Client: The target is a bacterial enamine/imine deaminase: MEFDRELISNGNPMEAVVGFSRAVRVGPFIAVGGTAPVGADGKTVGVGDVAAQTRQCIEIIKAALEQAGSGLHDVVRTRIILTDINNWKAAIDVRKDYFRDVRPVDTIMAIDRFVNPEWLIEIEADAVIADWAG
The starting antibody Fv is: VH: DVQLQESGPSLVKPSQTLSLTCSVTGDTSKIGVLSWIRKFPGNRLEYMGFVMYDGFTLYNPSLKSRISITRDTSKNQYYLDLNSVTTEDTATYYCANYQGEYWGQGTLVTVSA VL: DIVLTQSPATLSVTPGNSVSLSCRASQSVNKSLHWYQQKSHESPRLLIKYATKSISGIPSRFSGSGSGTDFTLSINSVETEDFGMYFCQQGNFLPPTFGGGTKLEIK

Folding the sequences together gives this model.
């Protein structure tokens, strides 16, 4: 059985330039790419504010999942990537507001830096549509 | 509530540089990637290129040696320069955001001796 | 470049009837296919993005379908203000390309 492959875009022309997508859906599975806390104009939302940045990342993920025919309720994995591990509680407090009942698996880690130094966090997510009928 | 408007000369002589301005007013935060598109006589549309909020540009390969797209963020203006024009560059020129949600009214540029 | 072939070139319709406009891509563009309307002396107006997604402010009588190479714009119960040119555009491959258009005119 072949699954259809659907590329989900949020209108970023770099998708075509570099060869990536906002999200990719294959059958019931959806991978949402690393998500920085940016607005439509490419500017950072919530500079210096990890909670605001966490919220923005999750809202972008939510929109991508909805465009793919899914939603946050289908998320099975999140990865939270920080630049300062001491921000983990602030990030988790925001994440809890979105995922308390869904309870996806999670990884939290810190790295040296992102491409844009204003970004304190990026989040990726995987989702599986449990009720998918092929 | 964002508006785009093209401005510039309506007549350009062959071999000269066609220079156009796109002015953005209203909620400028809705424009992160600005595109230039032209429509030739006979209803053929051609995507010319774009400039992003960080200054990255990409041009149609057919125009790459002749085209420049730039911006002035302090004025919310974007610029198109097309060098060494010929009569085949006669077209209506539009600016639009990359997603095509907002378009200027278009400006007809005729290249004629 | 990806070639988009629109058919028919001209479509004559009596207001109140429904029509379908075709756009065929020379290779798969996934769902990165957008539909525009352009009336005389006006700029293009985005009707449908990503093959099927509605745009705020566009009448619900406009809908899109398709994926890959075959796409359709449907207009249910055409109104007199709908007459004009319709273009498809792909954004999956650079440079983005447009179809040659379908002229919708009164029968």
């Amino acid at each position: 059985m072949e699954f259809d492959r659907e590329l989900i875009s949020n209108g970023n022309p770099m998708e075509a330039v570099v060869g990536f997508s906002r999200a990719v859906r294959v059958g019931p599975f959806i991978a949402v790419g690393g998500t920085a806390p940016v607005g439509a104009d490419g500017k950072t939302v919530g500079v210096g504010d990890v909670a605001a940045q966490t919220r923005q990342c999750i809202e972008i993920i939510k929109a991508a999942l909805e465009q793919a025919g899914s939603g946050l309720h289908d998320v099975v994995r999140t990865r939270i990537i920080l630049t300062d591990i001491n921000n983990w509680k602030a990030a988790i407090d925001v994440r809890k507001d979105y995922f308390r009942d869904v309870r996806p698996v999670d990884t939290i880690m810190a790295i040296d830096r992102f491409v844009n130094p204003e970004w304190l966090i990026e989040i990726e997510a995987d989702a599986v549509i449990a009720d998918w009928a092929g | 509530d964002v508006q785009l408007q093209e401005s510039g000369p309506s007549l350009v002589k062959p071999s000269q540089t066609l220079s156009l301005t796109c002015s953005v007013t209203g909620d400028t935060s809705k424009i992160g990637v600005l595109s230039w598109i032209r429509k030739f006589p006979g209803n053929r549309l051609e995507y010319m290129g774009f400039v992003m909020y960080d200054g990255f540009t990409l041009y149609n390969p057919s125009l790459k040696s002749r085209i420049s797209i730039t911006r002035d963020t302090s004025k919310n203006q974007y610029y198109l320069d097309l060098n060494s024009v010929t009569t085949e560059d006669t077209a209506t020129y539009y600016c639009a955001n990359y997603q095509g949600e907002y378009w200027g009214q278009g400006t007809l540029v005729t290249v004629s001796a | 470049d990806i070639v988009l072939t629109q058919s028919p070139a001209t479509l004559s319709v009596t207001p109140g009837n429904s029509v379908s406009l075709s756009c065929r891509a020379s290779q798969s563009v996934n769902k990165s296919l957008h539909w525009y309307q352009q009336k005389s002396h006006e700029s293009p107006r985005l009707l449908i993005k990503y093959a099927t997604k509605s745009i705020s402010g566009i009448p619900s009588r406009f809908s899109g379908s398709g994926s890959g190479t075959d796409f359709t714009l449907s207009i249910n119960s055409v109104e007199t203000e709908d007459f004009g040119m319709y273009f498809c555009q792909q954004g999956n491959f650079l440079p983005p390309t447009f179809g040659g258009g379908t002229k919708l005119e009164i029968k």
Where does it sit?

Consultant: On a stretch running from Arg5 to Val17, with outlying contacts at the Asp41–Gly42 loop and Gln67. Antibody residues carry H: or L: and are numbered sequentially along each chain; target residues have no prefix. All structures and effects on binding here are computed, not measured.

H:Val33, H:Phe50, H:Met52 and H:Tyr98 surround Pro13, while H:Phe56 and L:Leu94 cover the nonpolar Met14, Ala16 and Val17. H:Gln99 and L:Tyr50 hydrogen-bond to the Gly11 backbone.

Client: Each step is compared with the parent, the best design so far. What does L:N92M do?

Consultant: It is predicted to boost binding. In CDR-L3, L:Asn92 only grazes Leu7 and Ala16, whereas methionine settles against Leu7, plausibly a better partner for that nonpolar side chain. L:Asn30 also gains hydrogen bonds to the Arg5 and Leu7 backbone. This becomes the parent.

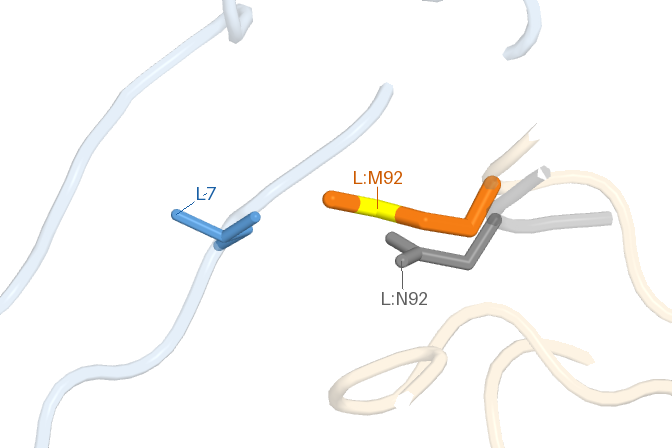
L:N92M beside Leu7, with the old side chain gray, the new one orange and target residues blue. Only one of the repeated predictions is pictured each time, with dashes for its possible hydrogen bonds; only those that persist from model to model count as bonds in the text.

Client: And H:Y98V, in CDR-H3?

Consultant: The modelled interaction gets much weaker. H:Tyr98 rests against Pro13, but the valine variant cannot be placed reliably. Aromatic rings suit proline's ring, which may be why the tyrosine matters.

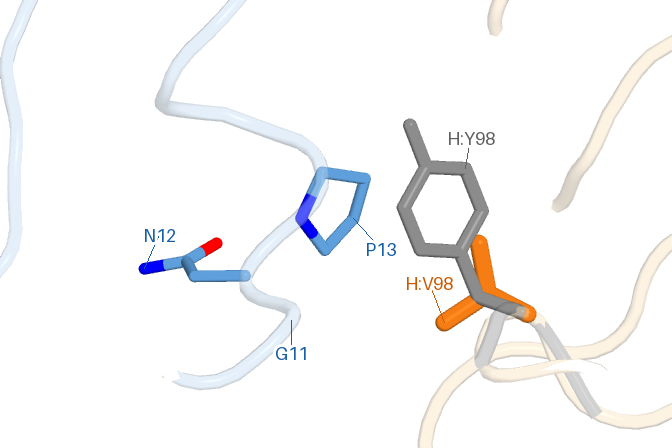
H:Y98V with Gly11, Asn12 and Pro13.

Client: What about H:Q99K + L:L94V?

Consultant: The score is essentially unchanged, so the parent stays. Lysine still touches Gly11 but lacks the hydrogen bond H:Gln99 makes in this parent to the Asn10 backbone. Valine, like leucine, covers Ala16 and Val17. H:Leu58 gains contact with Val17, while links to Asp41 and Gln67 disappear; gains and losses may cancel.

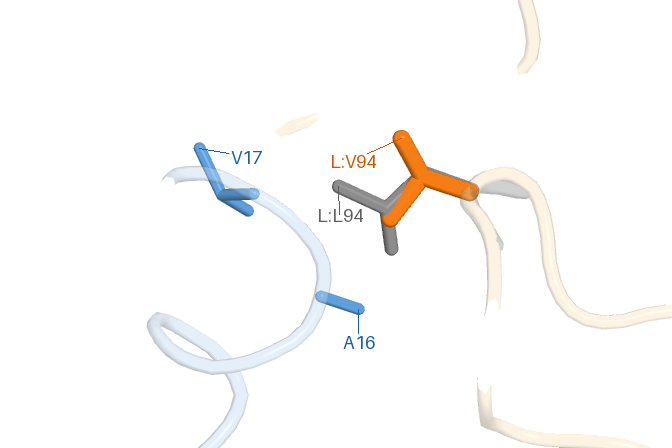
L:L94V with Ala16 and Val17.

Client: How does H:Y53R + L:M92K fare?

Consultant: It is far inferior by the score. The parent sets H:Tyr53 of CDR-H2 against Asp41 and Gly42, and L:Met92 against Leu7; the variant has no dependable pose. Positive charges may suit these packing roles poorly, but I cannot blame either replacement alone.

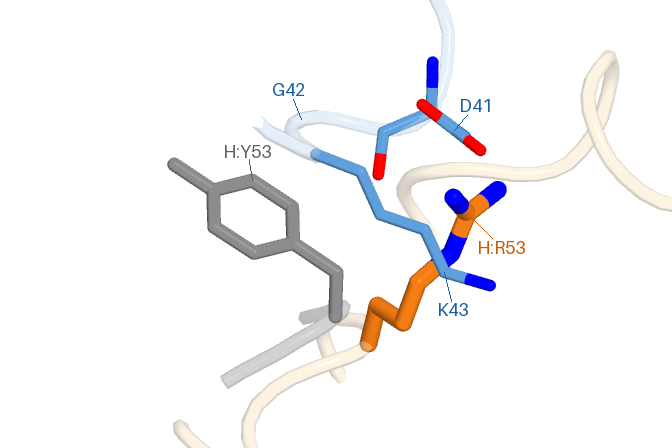
H:Y53R with Asp41, Gly42 and Lys43, the variant overlaid on the parent's pose.

Client: Next is H:S29T + H:V33T, both in CDR-H1.

Consultant: The pair is computed to be favorable and is carried forward. H:Thr29 keeps serine's backbone-to-backbone hydrogen bond with Asp41, and H:Thr33, shaped like valine but bearing a hydroxyl, stays against Pro13. The H:Tyr53 contact with Asp41 and the L:Lys53 hydrogen bond to the Gln67 backbone are lost, so contacts do not explain the gain.

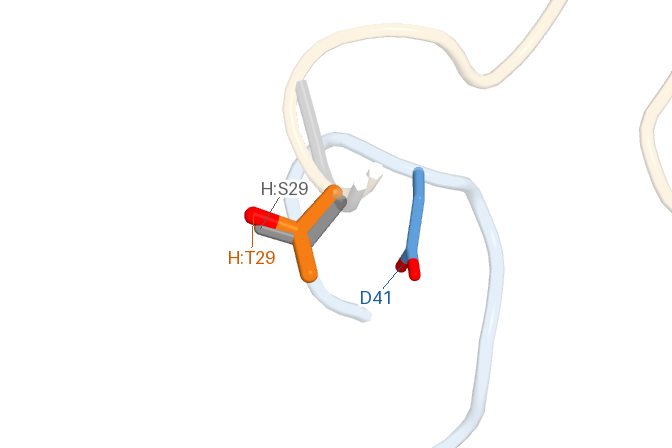
H:S29T beside Asp41.

Client: What happens with H:G32E?

Consultant: The modelled interaction gets weaker. Glycine skims Ala40 and Asp41, and glutamate merely skims Asp41 and Gly42. L:Asn30 picks up Glu6, but H:Tyr53 loses Gly42. A side chain here may crowd the loop, and an acidic one may also repel Asp41.

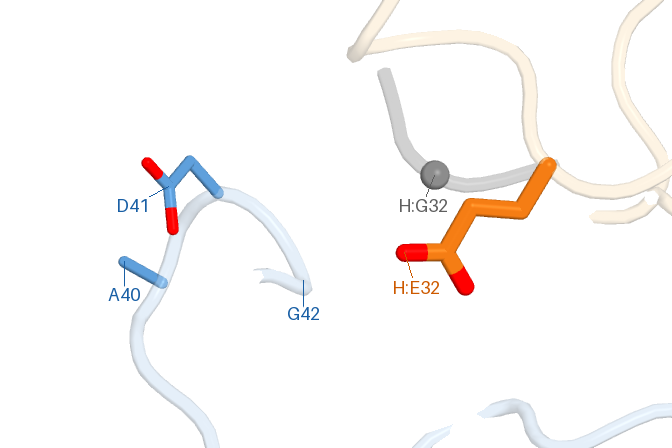
H:G32E with Ala40, Asp41 and Gly42.

Client: And H:L34V?

Consultant: This one is superior by the score and becomes the parent. Neither side chain steadily touches the target, so the effect is presumably indirect, perhaps through how CDR-H1 sits. The L:Lys53 bond to Gln67 returns, though that need not be the cause.

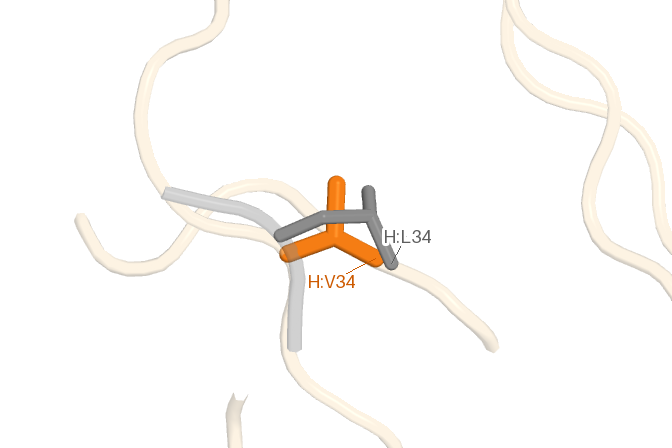
H:L34V, with no target residue near enough to draw.

Client: What if H:T29S restores the serine?

Consultant: Predicted binding holds level, and the threonine stays. In this background either residue only brushes Ala40 and Asp41. The extra methyl seems dispensable, hinting that H:Thr33 mattered more in the earlier pair.

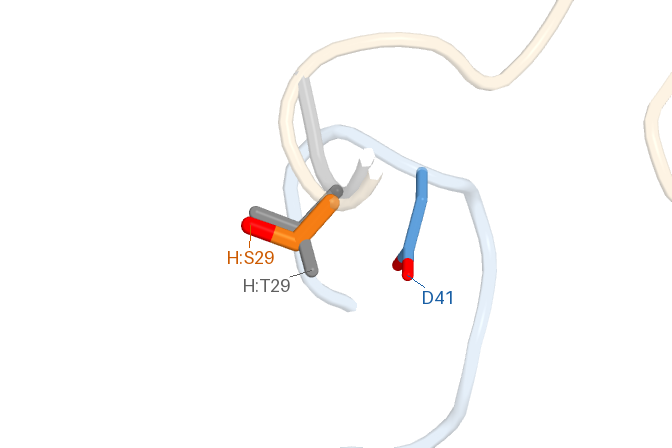
H:T29S beside Asp41.

Client: How about H:L58V + H:Q99Y?

Consultant: Together they are predicted to diminish binding sharply. Both residues at H:58 hardly reach Val17, and tyrosine preserves glutamine's packing and backbone hydrogen bond at Gly11. H:Tyr53 gains Lys43, but L:Asn30 loses its bonds to Arg5 and Leu7, and L:Lys53 its bond to Gln67. The bulky ring might shift the light chain's position, though neither replacement is isolated.

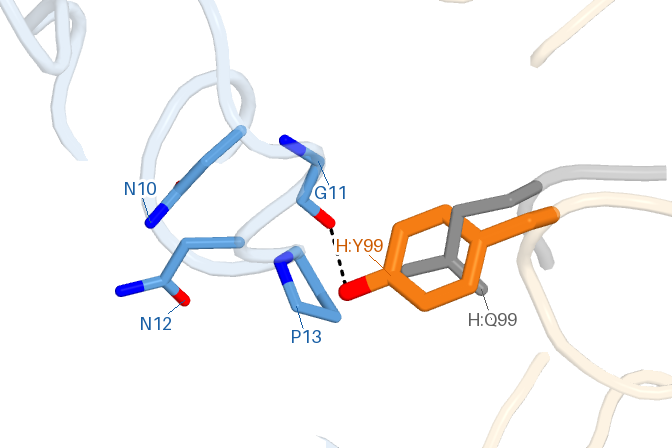
H:Q99Y with Asn10, Gly11, Asn12 and Pro13.

Client: And H:G32N + H:F50M?

Consultant: That is computed to be strongly unfavorable. Asparagine goes beyond glycine's faint contact, packing against Asp41 and hydrogen-bonding to its backbone. Methionine still meets Pro13, without phenylalanine's flat ring. However, H:Thr33 loses Pro13 and the Gln67 bond goes. Either replacement could be disturbing the fit around the proline.

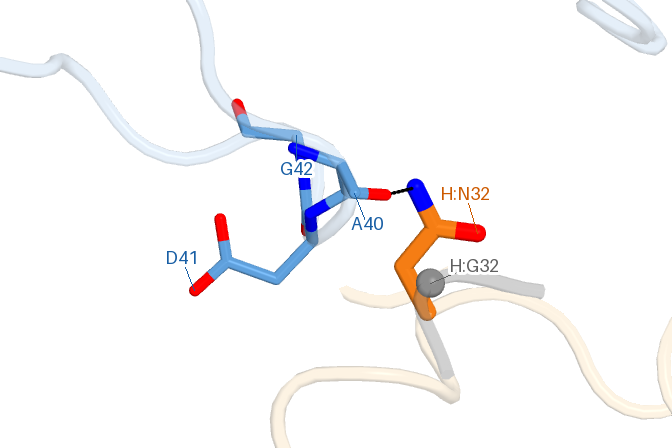
H:G32N with Ala40, Asp41 and Gly42.

Client: What does L:P96V do?

Consultant: It makes no real difference to the score, so the parent stands. Neither residue at this CDR-L3 position keeps contact with the target. The L:Lys53 bond to Gln67 drops out, suggesting it contributes little.

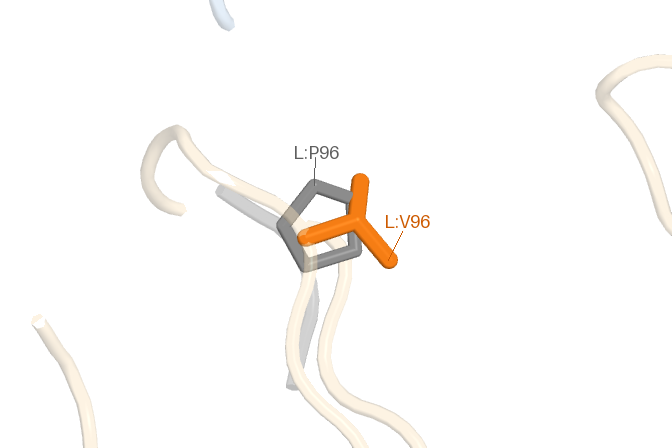
L:P96V, with no target residue within drawing range.

Client: What about H:T33Q?

Consultant: The replacement is inferior by the score. Glutamine touches Pro13 just as threonine does, so contacts alone give no reason. A compact, branched side chain, as in threonine or valine, may fit here better than a long, flexible one.

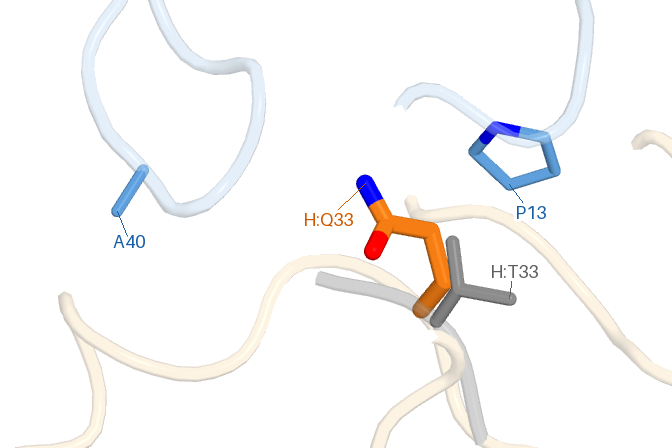
H:T33Q with Pro13 and Ala40.

Client: And H:G32A + H:Y53T?

Consultant: The modelled interaction weakens. Alanine meets Asp41 more firmly than glycine does, but threonine only grazes Asp41, where the tyrosine ring covers both it and Gly42. Lost coverage or crowding at H:32 could be responsible.

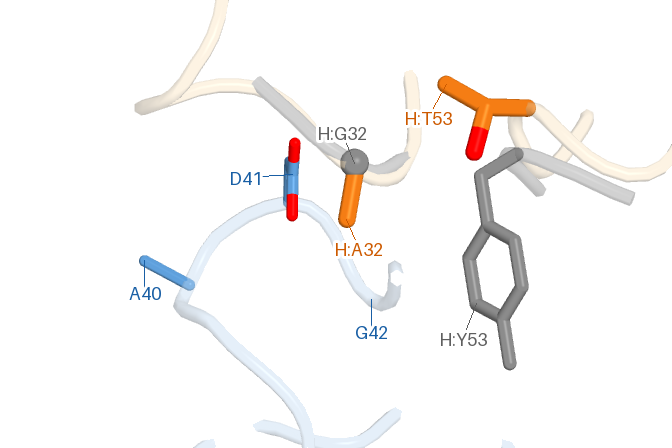
H:G32A + H:Y53T with Ala40, Asp41 and Gly42.

Client: How does H:Y98V fare on the present parent?

Consultant: It is again predicted to diminish binding, though less severely. This time valine can be placed, and it touches Pro13 as tyrosine does. Presumably its small surface cannot match the ring's broad contact.

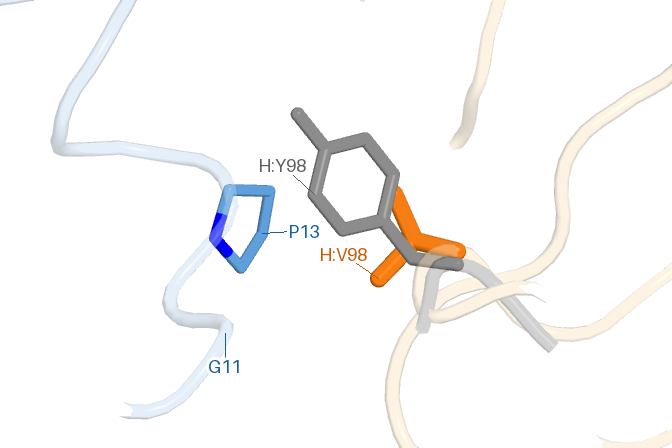
H:Y98V with Gly11 and Pro13.

Client: What about L:N30E, in CDR-L1?

Consultant: It is computed to be unfavorable. Glutamate still lies against Leu7 but loses asparagine's hydrogen bonds to the Arg5 and Leu7 backbone. An amide can both donate and accept such bonds, while a carboxylate only accepts, which probably explains the loss.

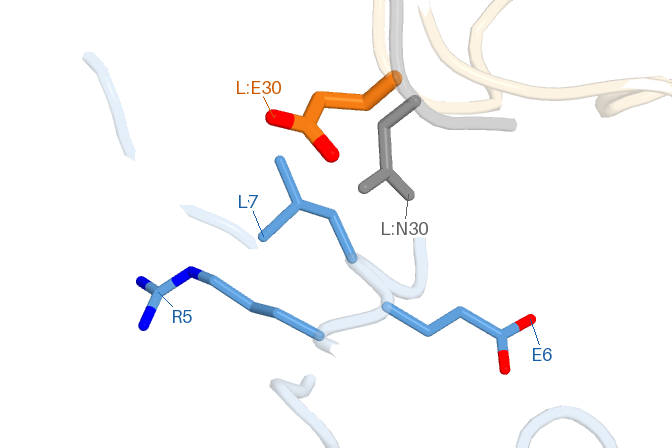
L:N30E with Arg5, Glu6 and Leu7.

Client: And H:Y98E + L:Y50N?

Consultant: The modelled interaction becomes far weaker, and no trustworthy pose emerges. In the parent, H:Tyr98 covers Pro13, while L:Tyr50 of CDR-L2 lies against Ser9 and hydrogen-bonds to it and the Gly11 backbone. Removing both rings likely strips central support, though their shares cannot be separated.

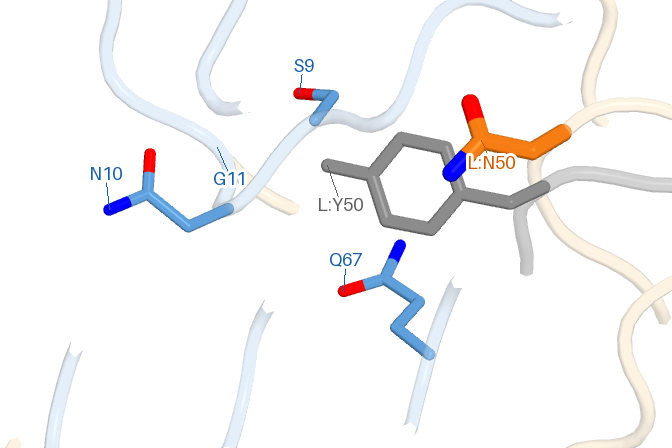
L:Y50N with Ser9, Asn10, Gly11 and Gln67.

Client: Which design is best overall?

Consultant: The one carrying L:N92M + H:S29T + H:V33T + H:L34V. It is far superior to the start by the score, with a moderately confident predicted interface. Its sequence is: VH: DVQLQESGPSLVKPSQTLSLTCSVTGDTTKIGTVSWIRKFPGNRLEYMGFVMYDGFTLYNPSLKSRISITRDTSKNQYYLDLNSVTTEDTATYYCANYQGEYWGQGTLVTVSA VL: DIVLTQSPATLSVTPGNSVSLSCRASQSVNKSLHWYQQKSHESPRLLIKYATKSISGIPSRFSGSGSGTDFTLSINSVETEDFGMYFCQQGMFLPPTFGGGTKLEIK

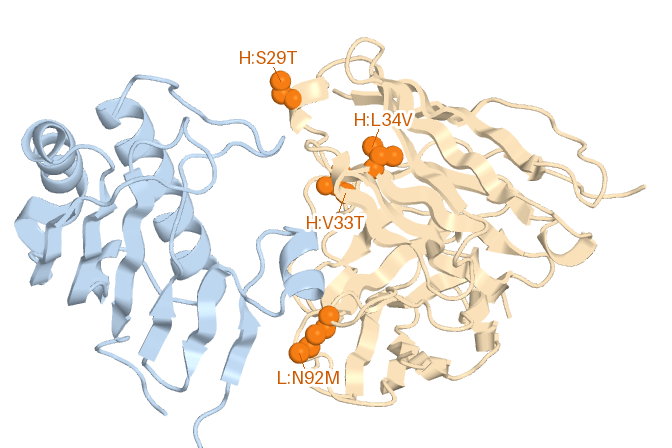
The final complex, with the target pale blue, the binder pale orange and side chains differing from the start as orange spheres.

Client: So what does this target want from a binder?

Consultant: The predictions favor enclosing Pro13 with the ring of H:Tyr98 and a compact residue such as H:Thr33, alongside H:Phe50 and H:Met52. Leu7 suits nonpolar L:Met92, with the L:Asn30 amide bonding to the nearby backbone. H:Val34 helps, apparently indirectly.

The best model also keeps nonpolar H:Phe56 and L:Leu94 over Met14, Ala16 and Val17, hydrogen-bonding L:Tyr50 and H:Gln99 at Ser9 and Gly11, and H:Tyr53 on Asp41 and Gly42. None of these is replaced on its own, so their individual importance is less certain.

The predictions argue against shrinking H:Tyr98, putting glutamine at H:33 or placing glutamate at L:30 or H:32. Glycine looks safest at H:32, since every variant with a side chain there scores lower, even those that gain contact with Asp41.